# Mutating a nanobody against an Aspergillus fucose-specific lectin

The target was a fucose-specific lectin from Aspergillus.

Target sequence: MSNVTKNNAAAHIGPDASGVSHFFYTTTSGKLCAFIKKDNEDYYDQQPVIVEAKGNVSTQTKKGSPIEAVGYKFDGEDQIRVYYITSDSKLKELCWSPTRGYFAGALSRKQYSVADDTGLAASASGGLLEVYCKLDKYDDSYARIWLRDQRSEIWNDTTLIRSDF

Starting nanobody, numbered sequentially like the target: QVQLVESGGGLVQAGDSLRLSCAASGLTSSIIEMGWFRQAPGREREFVASIKLIGGITYGTDSVKGRFAISRDNAKNTMYLQMNSLKPEDTAVYYCAALDMNGGYSYWHYWGQGTQVTVSS

Folding the sequences together gives this model.
């Protein structure tokens, strides 16, 4: 049961090819959850889906963690990626597809350490995944973190802001 | 348990051809794609080519376009990488990998131990 909280993070992915929308949020204890709205109806299902991931990824977010979510197509299937920060200040990626359900993303293995006050932004376009947040390795400046090819699993990063800002 | 064993690596001269093999055992119906990666010293592992186990659709990276071809012998559970017109830049350890649709991580879940390919000028 979720009590009133002042700092819940939320992210929304609009309708996929099947008309399904996903609303991701964190509970007062920091647990990642989702509401699903199926078809082109006006109302969400009233039972949230508790996010359980295959693999070694925690869905327990740090207090005040931002979350971001993106939807896209890969190999003819709808894909969802959710980005969030765990209590040890690491950037994590949670993946979903119809055939696999929820599972850990390769970005999670990079173990990026993020600044306490980071924001978080993400996009998916033309097979390119991009994530933006403040990385400790760049003196807590914003970085672009990207994956150009889903099969390569090579995540890259660079700073966007010179150190004297 | 899925086991992947690469073979066919070796030392060759630029312009030569080489065929790598990946013998797979313990495959289950949840294994839906297999592929080749390579890693040169001091560089990150890079994707080379892959093949879907159902339908046989292949994918390949631009750097090997027109030179490398992936194929599979379903009866022998063996995947091949035909490498033609080899260049010194192709020198790397080549790894076989497999995607388990039930896996709890990313795209590639099982990896072989690798086979060395060295291309001299």
């Amino acid at each position: 049961m979720s009590n009133v909280t002042k700092n819940n993070a939320a992210a929304h992915i609009g309708p996929d090819a099947s008309g399904v929308s996903h609303f991701f949020y964190t509970t007062t204890s920091g647990k990642l959850c989702a509401f699903i709205k199926k078809d082109n109806e006006d109302y969400y299902d009233q039972q949230p889906v508790i996010v359980e991931a295959k693999g070694n990824v925690s869905t327990q977010t740090k207090k005040g963690s931002p979350i971001e979510a993106v939807g896209y197509k890969f190999d003819g299937e709808d894909q969802i990626r959710v980005y969030y920060i765990t209590s040890d200040s690491k950037l994590k990626e949670l993946c979903w597809s119809p055939t696999r359900g929820y599972f850990a993303g390769a970005l999670s293995r990079k173990q990026y350490s993020v600044a306490d006050d980071t924001g978080l932004a993400a996009s998916a376009s033309g097979g390119l995944l991009e994530v933006y947040c403040k990385l400790d390795k760049y003196d807590d400046s914003y970085a672009r973190i990207w994956l150009r090819d889903q099969r390569s699993e090579i995540w890259n990063d660079t700073t966007l802001i010179r150190s004297d800002f | 348990q899925v086991q992947l064993v690469e073979s066919g690596g070796g030392l060759v001269q630029a312009g030569d051809s080489l065929r790598l093999s990946c013998a797979a055992s313990g495959l289950t119906s949840s294994i839906i794609e297999m592929g080749w990666f390579r890693q040169a010293p001091g560089r990150e592992r890079e994707f080379v080519a892959s093949i879907k186990l159902i339908g046989g659709i292949t994918y390949g990276t631009d750097s090997v376009k027109g030179r490398f071809a992936i194929s599979r012998d379903n009866a022998k559970n063996t995947m091949y990488l035909q490498m033609n017109s080899l260049k010194p830049e192709d020198t790397a350890v080549y790894y076989c990998a497999a995607l388990d649709m039930n896996g709890g991580y990313s795209y590639w879940h099982y990896w072989g131990q690798g086979t060395q390919v060295t291309v001299s000028s």

All structures and effects on binding came from computational prediction, and none was measured.

## Round 1: Tyr107→Glu

With Tyr107→Glu applied to the binder, predicted binding went down sharply. In the starting design, this CDR3 tyrosine lay against the target's Phe74, Arg151 and Glu153. It hydrogen-bonded to Asp75 and Arg151, and through its backbone to Glu153.

The variant could not be placed reliably on the target. Losing a well-connected ring may have been costly in this background, and the starting design remained the parent.

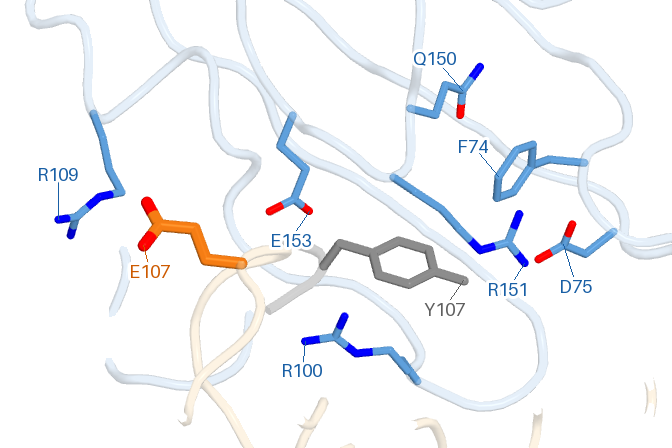
Tyr107→Glu near the target's Phe74, Asp75, Arg151 and Glu153, with the old side chain in gray, the new one in orange and target residues in blue. Throughout, dashed lines are the polar contacts of just the one model drawn; some don't hold up in repeat predictions, and the text doesn't count them.

## Round 2: Ser106→Leu

The predicted effect of Ser106→Leu was much weaker binding. This CDR3 serine formed backbone hydrogen bonds with the target's Arg100 and Ala104, touched Ala106, and hydrogen-bonded to Arg109 and Glu153.

Leucine is bulkier and has no hydroxyl, so it probably suited this close, polar setting poorly. No convincing complex emerged, and the serine stayed.

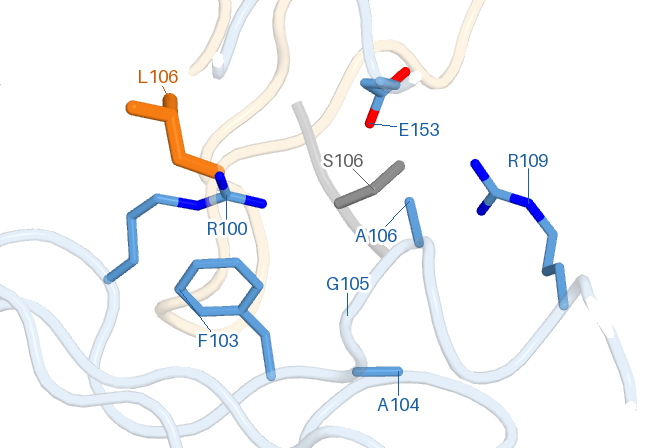
Ser106→Leu overlaid on the parent's pose, near the target's Arg100, Ala104, Arg109 and Glu153.

## Round 3: Gly55→Ser + Tyr107→Glu

For Gly55→Ser + Tyr107→Glu, predicted binding was higher. Binder position 55, in CDR2, had no consistent contact with the target before or after. Glu107 gave up the tyrosine's contacts with the target's Phe74, Asp75 and Arg151. It instead packed against Ala106 and Glu153 and formed a salt bridge with Arg109, pairing its negative charge with a positive one on a target helix.

The neighbors shifted too. The binder's Ser106 picked up the target's Phe103 but lost its backbone bond to Arg100. Framework Phe37 left the target's Ser152, and CDR3 Trp108 lost its bond to the backbone of Arg151.

Since Glu107 alone had fared badly, the salt bridge cannot be the whole story. Ser55 apparently changed how the glutamate was accommodated, though the contacts did not show how, and it was never tested alone. The double mutant became the parent.

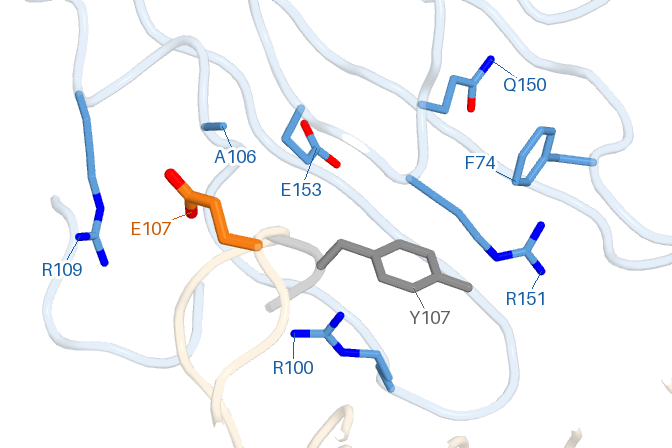
Tyr107→Glu among the target's Ala106, Arg109, Arg151 and Glu153.

## Round 4: Gly103→Ile

Next came Gly103→Ile, and the computed verdict was a large loss. In the parent, this CDR3 glycine hydrogen-bonded through its backbone to the target's Arg100.

Glycine permits backbone shapes that branched isoleucine resists, so the mutation may have distorted or crowded the loop. The variant had no dependable pose and was dropped.

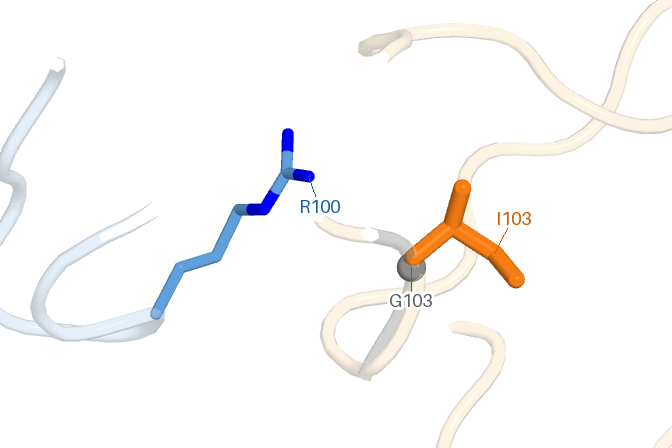
Gly103→Ile overlaid on the parent's pose, beside the target's Arg100.

## Round 5: Glu33→Ile + Tyr59→Asn

The Glu33→Ile + Tyr59→Asn variant was expected to bind far less tightly than the parent. Both binder positions had engaged the target's Arg151: Glu33 in CDR1 through a salt bridge, and Tyr59 in CDR2 by packing against it and Asp75.

The mutations removed a complementary charge and a broad ring together, and no reliable pose remained. Either could have been responsible, and neither was kept.

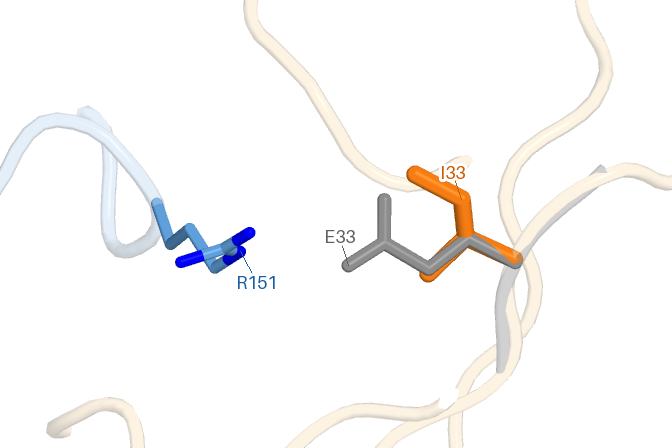
Glu33→Ile overlaid on the parent's pose, beside the target's Arg151.

## Round 6: Glu33→Arg

When Glu33→Arg was applied, predicted binding fell steeply. This time the binder's salt bridge to the target's Arg151 was tested alone, by reversing the charge.

The variant's placement was uncertain, but repulsion between two arginines is a reasonable explanation. Together with the previous round, this suggested that position 33 needed its acid, and Glu33 stayed.

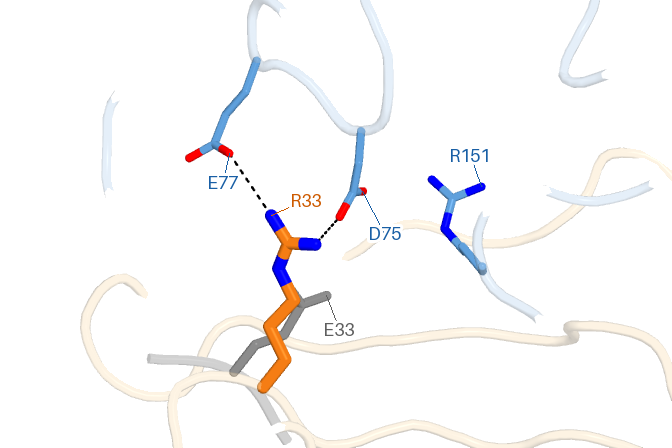
Glu33→Arg near the target's Asp75, Glu77 and Arg151.

## Round 7: His109→Tyr

The predicted effect of His109→Tyr was that binding became much weaker. In the parent, this CDR3 histidine only grazed the target's Arg100, yet the variant had no trustworthy pose.

So light a contact does not explain the result, though the larger ring might have disturbed the loop's own shape. The histidine was retained.

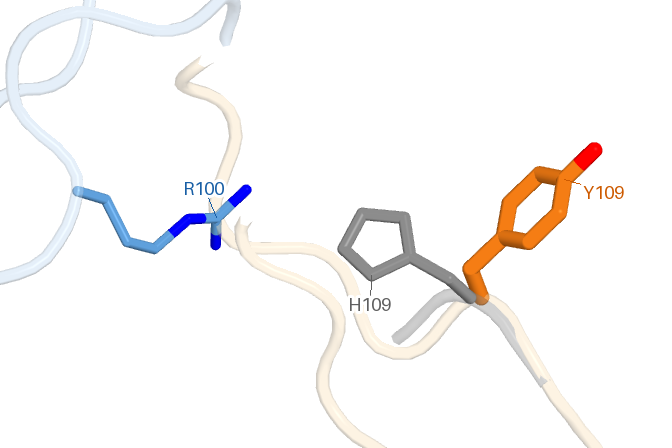
His109→Tyr overlaid on the parent's pose, near the target's Arg100.

## Round 8: Ile32→Val + Asp100→Val

For Ile32→Val + Asp100→Val, computed binding was far lower. The binder's Ile32, in CDR1, had brushed the target's Thr99, while its Asp100, in CDR3, had lightly touched the target's Arg100.

The pair trimmed a hydrophobic side chain and removed a negative charge near an arginine. Either might have mattered, but the faint contacts and the lack of a credible new pose left the cause open. The parent stood.

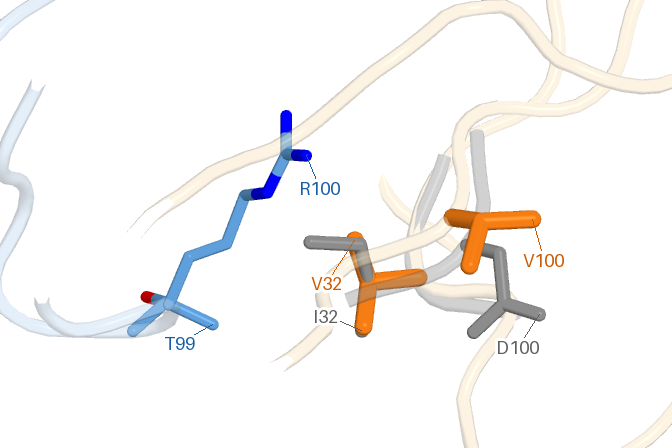
Ile32→Val + Asp100→Val overlaid on the parent's pose, near the target's Thr99 and Arg100.

## Round 9: Met101→Arg

The prediction for Met101→Arg came back as a gain. The CDR3 methionine had made a backbone hydrogen bond to the target's Lys54. Arginine lost that bond and made only glancing contact with Lys54, Thr99 and Arg100.

These contacts do not account for the improvement, especially as two of those target residues are also positively charged. A polar side chain may simply have suited the edge of the interface better. Arg101 joined Ser55 and Glu107 in the new parent.

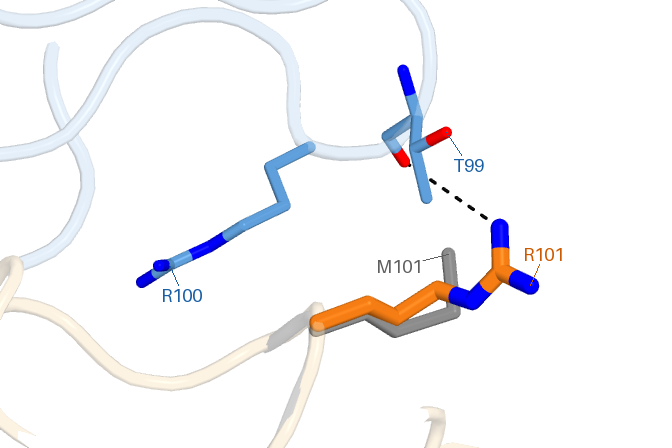
Met101→Arg near the target's Thr99 and Arg100.

## Round 10: Gly103→Arg + Tyr105→Ile

The Gly103→Arg + Tyr105→Ile variant was predicted to bind much less tightly than the parent. Both CDR3 residues had made backbone hydrogen bonds to the target's Arg100, and Tyr105 had also packed against the target's Gly55, Ala104 and Arg109.

No reliable complex was found, and the pair was discarded. The result fit a need for glycine at binder position 103, as in round 4, but losing the tyrosine's broad surface could also have contributed.

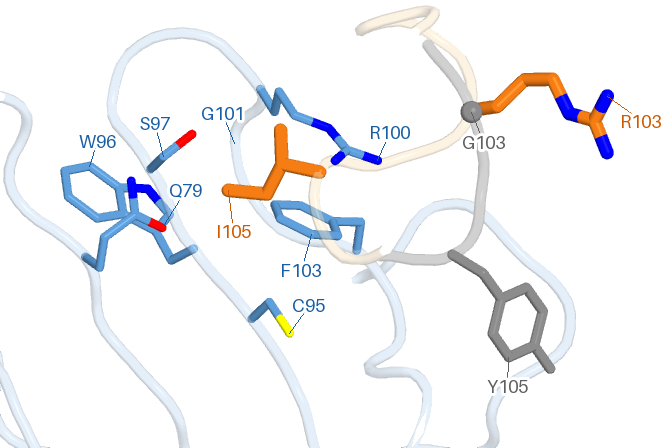
Gly103→Arg + Tyr105→Ile overlaid on the parent's pose, near the target's Cys95, Trp96, Arg100 and Phe103.

## Round 11: Tyr59→Arg + Asn102→Leu

With Tyr59→Arg + Asn102→Leu, modelled binding went down by a wide margin. The binder's Tyr59 had rested on the target's Asp75 and Arg151, whereas Asn102 in CDR3 had scarcely reached the target's Lys54.

An arginine at 59 could in principle pair with Asp75, but it would also bring positive charge near Arg151. With two changes and no firm pose, the cause could not be assigned. Neither was carried forward.

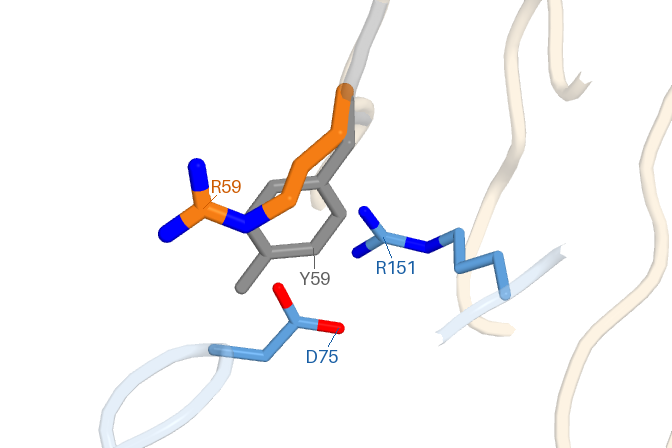
Tyr59→Arg overlaid on the parent's pose, near the target's Asp75 and Arg151.

## Round 12: Leu99→Ile

The expected effect of Leu99→Ile was considerably weaker binding. Both side chains at this CDR3 position made only slight contact with the target's Arg100, and the differences appeared elsewhere. The binder's Arg101 gained a backbone bond to that arginine, while its Phe37 lost packing against the target's Arg151 and its Glu107 lost contact with Ala106.

Isoleucine branches closer to the backbone than leucine, which may have nudged CDR3 enough to loosen other parts of the interface. Leu99 stayed.

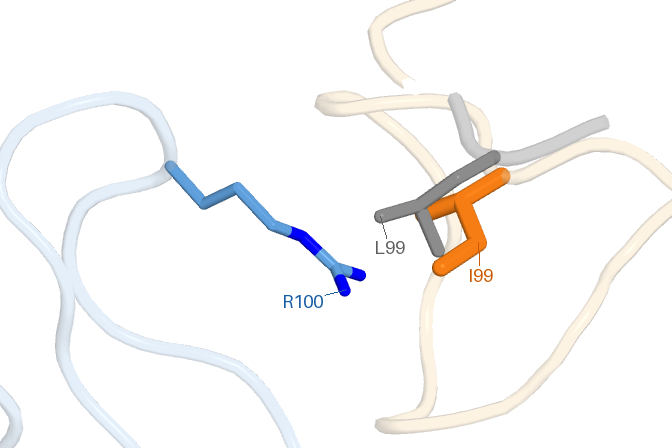
Leu99→Ile beside the target's Arg100.

## Round 13: Tyr59→Trp + Arg101→Tyr

For Tyr59→Trp + Arg101→Tyr, predicted binding was much lower. The first mutation enlarged the binder ring lying on the target's Asp75 and Arg151. The second put a stiff ring in place of the flexible arginine that skimmed the target's Lys54, Thr99 and Arg100.

Either ring might have been hard to accommodate, but the variant gave no clear pose to judge from. The parent was unchanged.

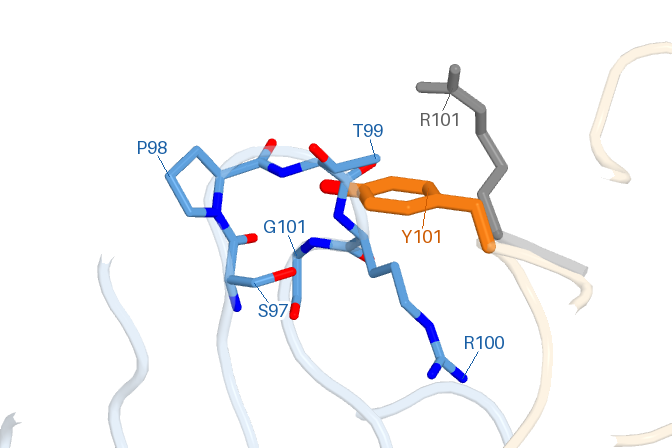
Arg101→Tyr overlaid on the parent's pose, near the target's Pro98, Thr99 and Arg100.

## Round 14: Tyr59→Ile + Glu107→Asp

Tyr59→Ile + Glu107→Asp was evaluated next, and the computed verdict was a heavy loss. Isoleucine removed the binder's aromatic face from the target's Asp75 and Arg151. Aspartate kept the charge at 107 but shortened the side chain that had touched the target's Ala106 and paired with Arg109.

Poorer packing or insufficient reach could each explain why no convincing pose appeared. Both Tyr59 and Glu107 were retained.

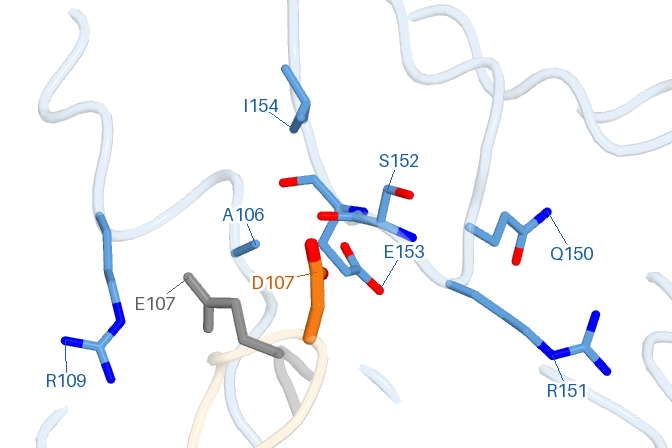
Glu107→Asp overlaid on the parent's pose, near the target's Ala106, Arg109 and Glu153.

## Round 15: Gly104→Gln

The Gly104→Gln variant was expected to bind about as well as the parent. Glutamine preserved this CDR3 position's backbone-to-backbone hydrogen bond with the target's Ala104 and added packing against the target's Gly55 and Val57. The binder's Tyr105 also reached Val57, its Ser106 touched the target's Gly105, and its Arg101 gained a backbone bond to Arg100.

There seemed to be room for a side chain here, but the extra contacts brought no clear predicted benefit, perhaps because the backbone bond was what mattered. The parent kept its glycine.

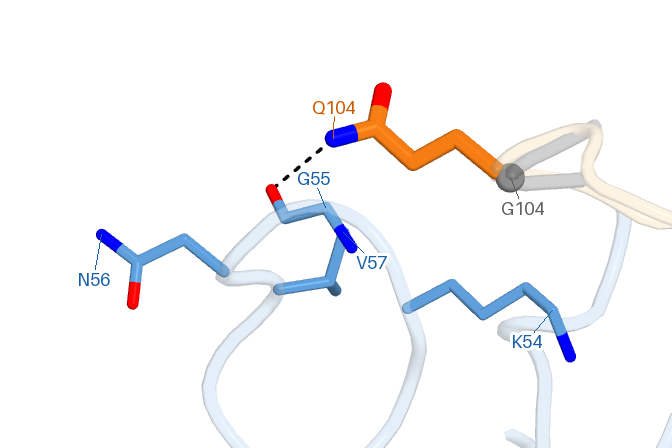
Gly104→Gln beside the target's Lys54, Gly55, Asn56 and Val57.

## Round 16: Ser106→Gly

When Ser106→Gly was applied, predicted binding dropped sharply. In the parent, this binder serine packed against the target's Phe103, paired backbones with Ala104, and hydrogen-bonded to Glu153 and the backbone of Ala106.

Glycine removed the hydroxyl and added flexibility, and the variant had no secure pose. Since leucine had also fared badly, the position probably needed a small side chain able to hydrogen-bond. The serine stayed.

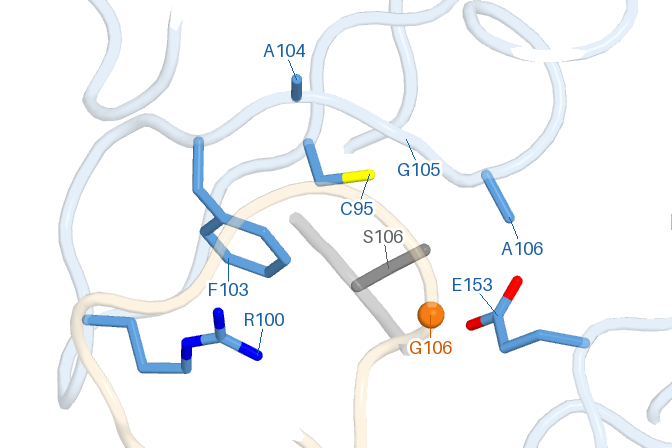
Ser106→Gly overlaid on the parent's pose, near the target's Phe103, Ala104, Ala106 and Glu153.

## The best design

The best design came from round 9 and carried Gly55→Ser + Met101→Arg + Tyr107→Glu. It was predicted to bind far better than the starting nanobody, although confidence in its modelled interface was only moderate.

Final sequence: QVQLVESGGGLVQAGDSLRLSCAASGLTSSIIEMGWFRQAPGREREFVASIKLISGITYGTDSVKGRFAISRDNAKNTMYLQMNSLKPEDTAVYYCAALDRNGGYSEWHYWGQGTQVTVSS

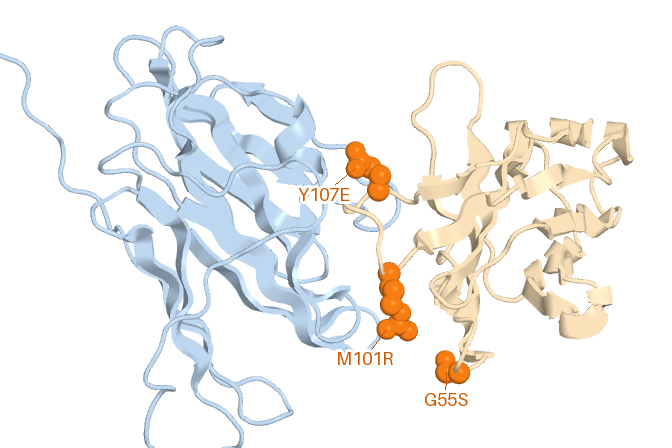
The final complex, with the target in pale blue, the binder in pale orange and the side chains that differ from the start as orange spheres.

## What this target wants from a binder

The predictions favored a CDR3 whose backbone hydrogen-bonded to the target's strand residues Arg100 and Ala104. On the binder, that meant glycine at 103 and a small hydroxyl side chain at 106, while 104 tolerated glutamine. Tyr105 supplied broad packing, though it was never changed alone. Glu107 paired with the target's Arg109, but was favored only with Ser55 present. Arginine was preferred to methionine at 101, for unclear reasons.

A second patch centered on the target's Arg151 and Asp75. Here the predictions favored the binder's acidic Glu33 opposite Arg151, with Lys52 pairing with Asp75 and framework Phe37 and Phe47 packing against the arginine. Tyr59 touched both target residues, and every variant replacing it did poorly, although each carried a second mutation.

The predictions argued against a positive charge at binder position 33, bulk at 103, and either enlarging or removing the side chain at 106. They also cautioned against treating lightly contacting residues as free to change, since Leu99→Ile and His109→Tyr each brought a large predicted loss.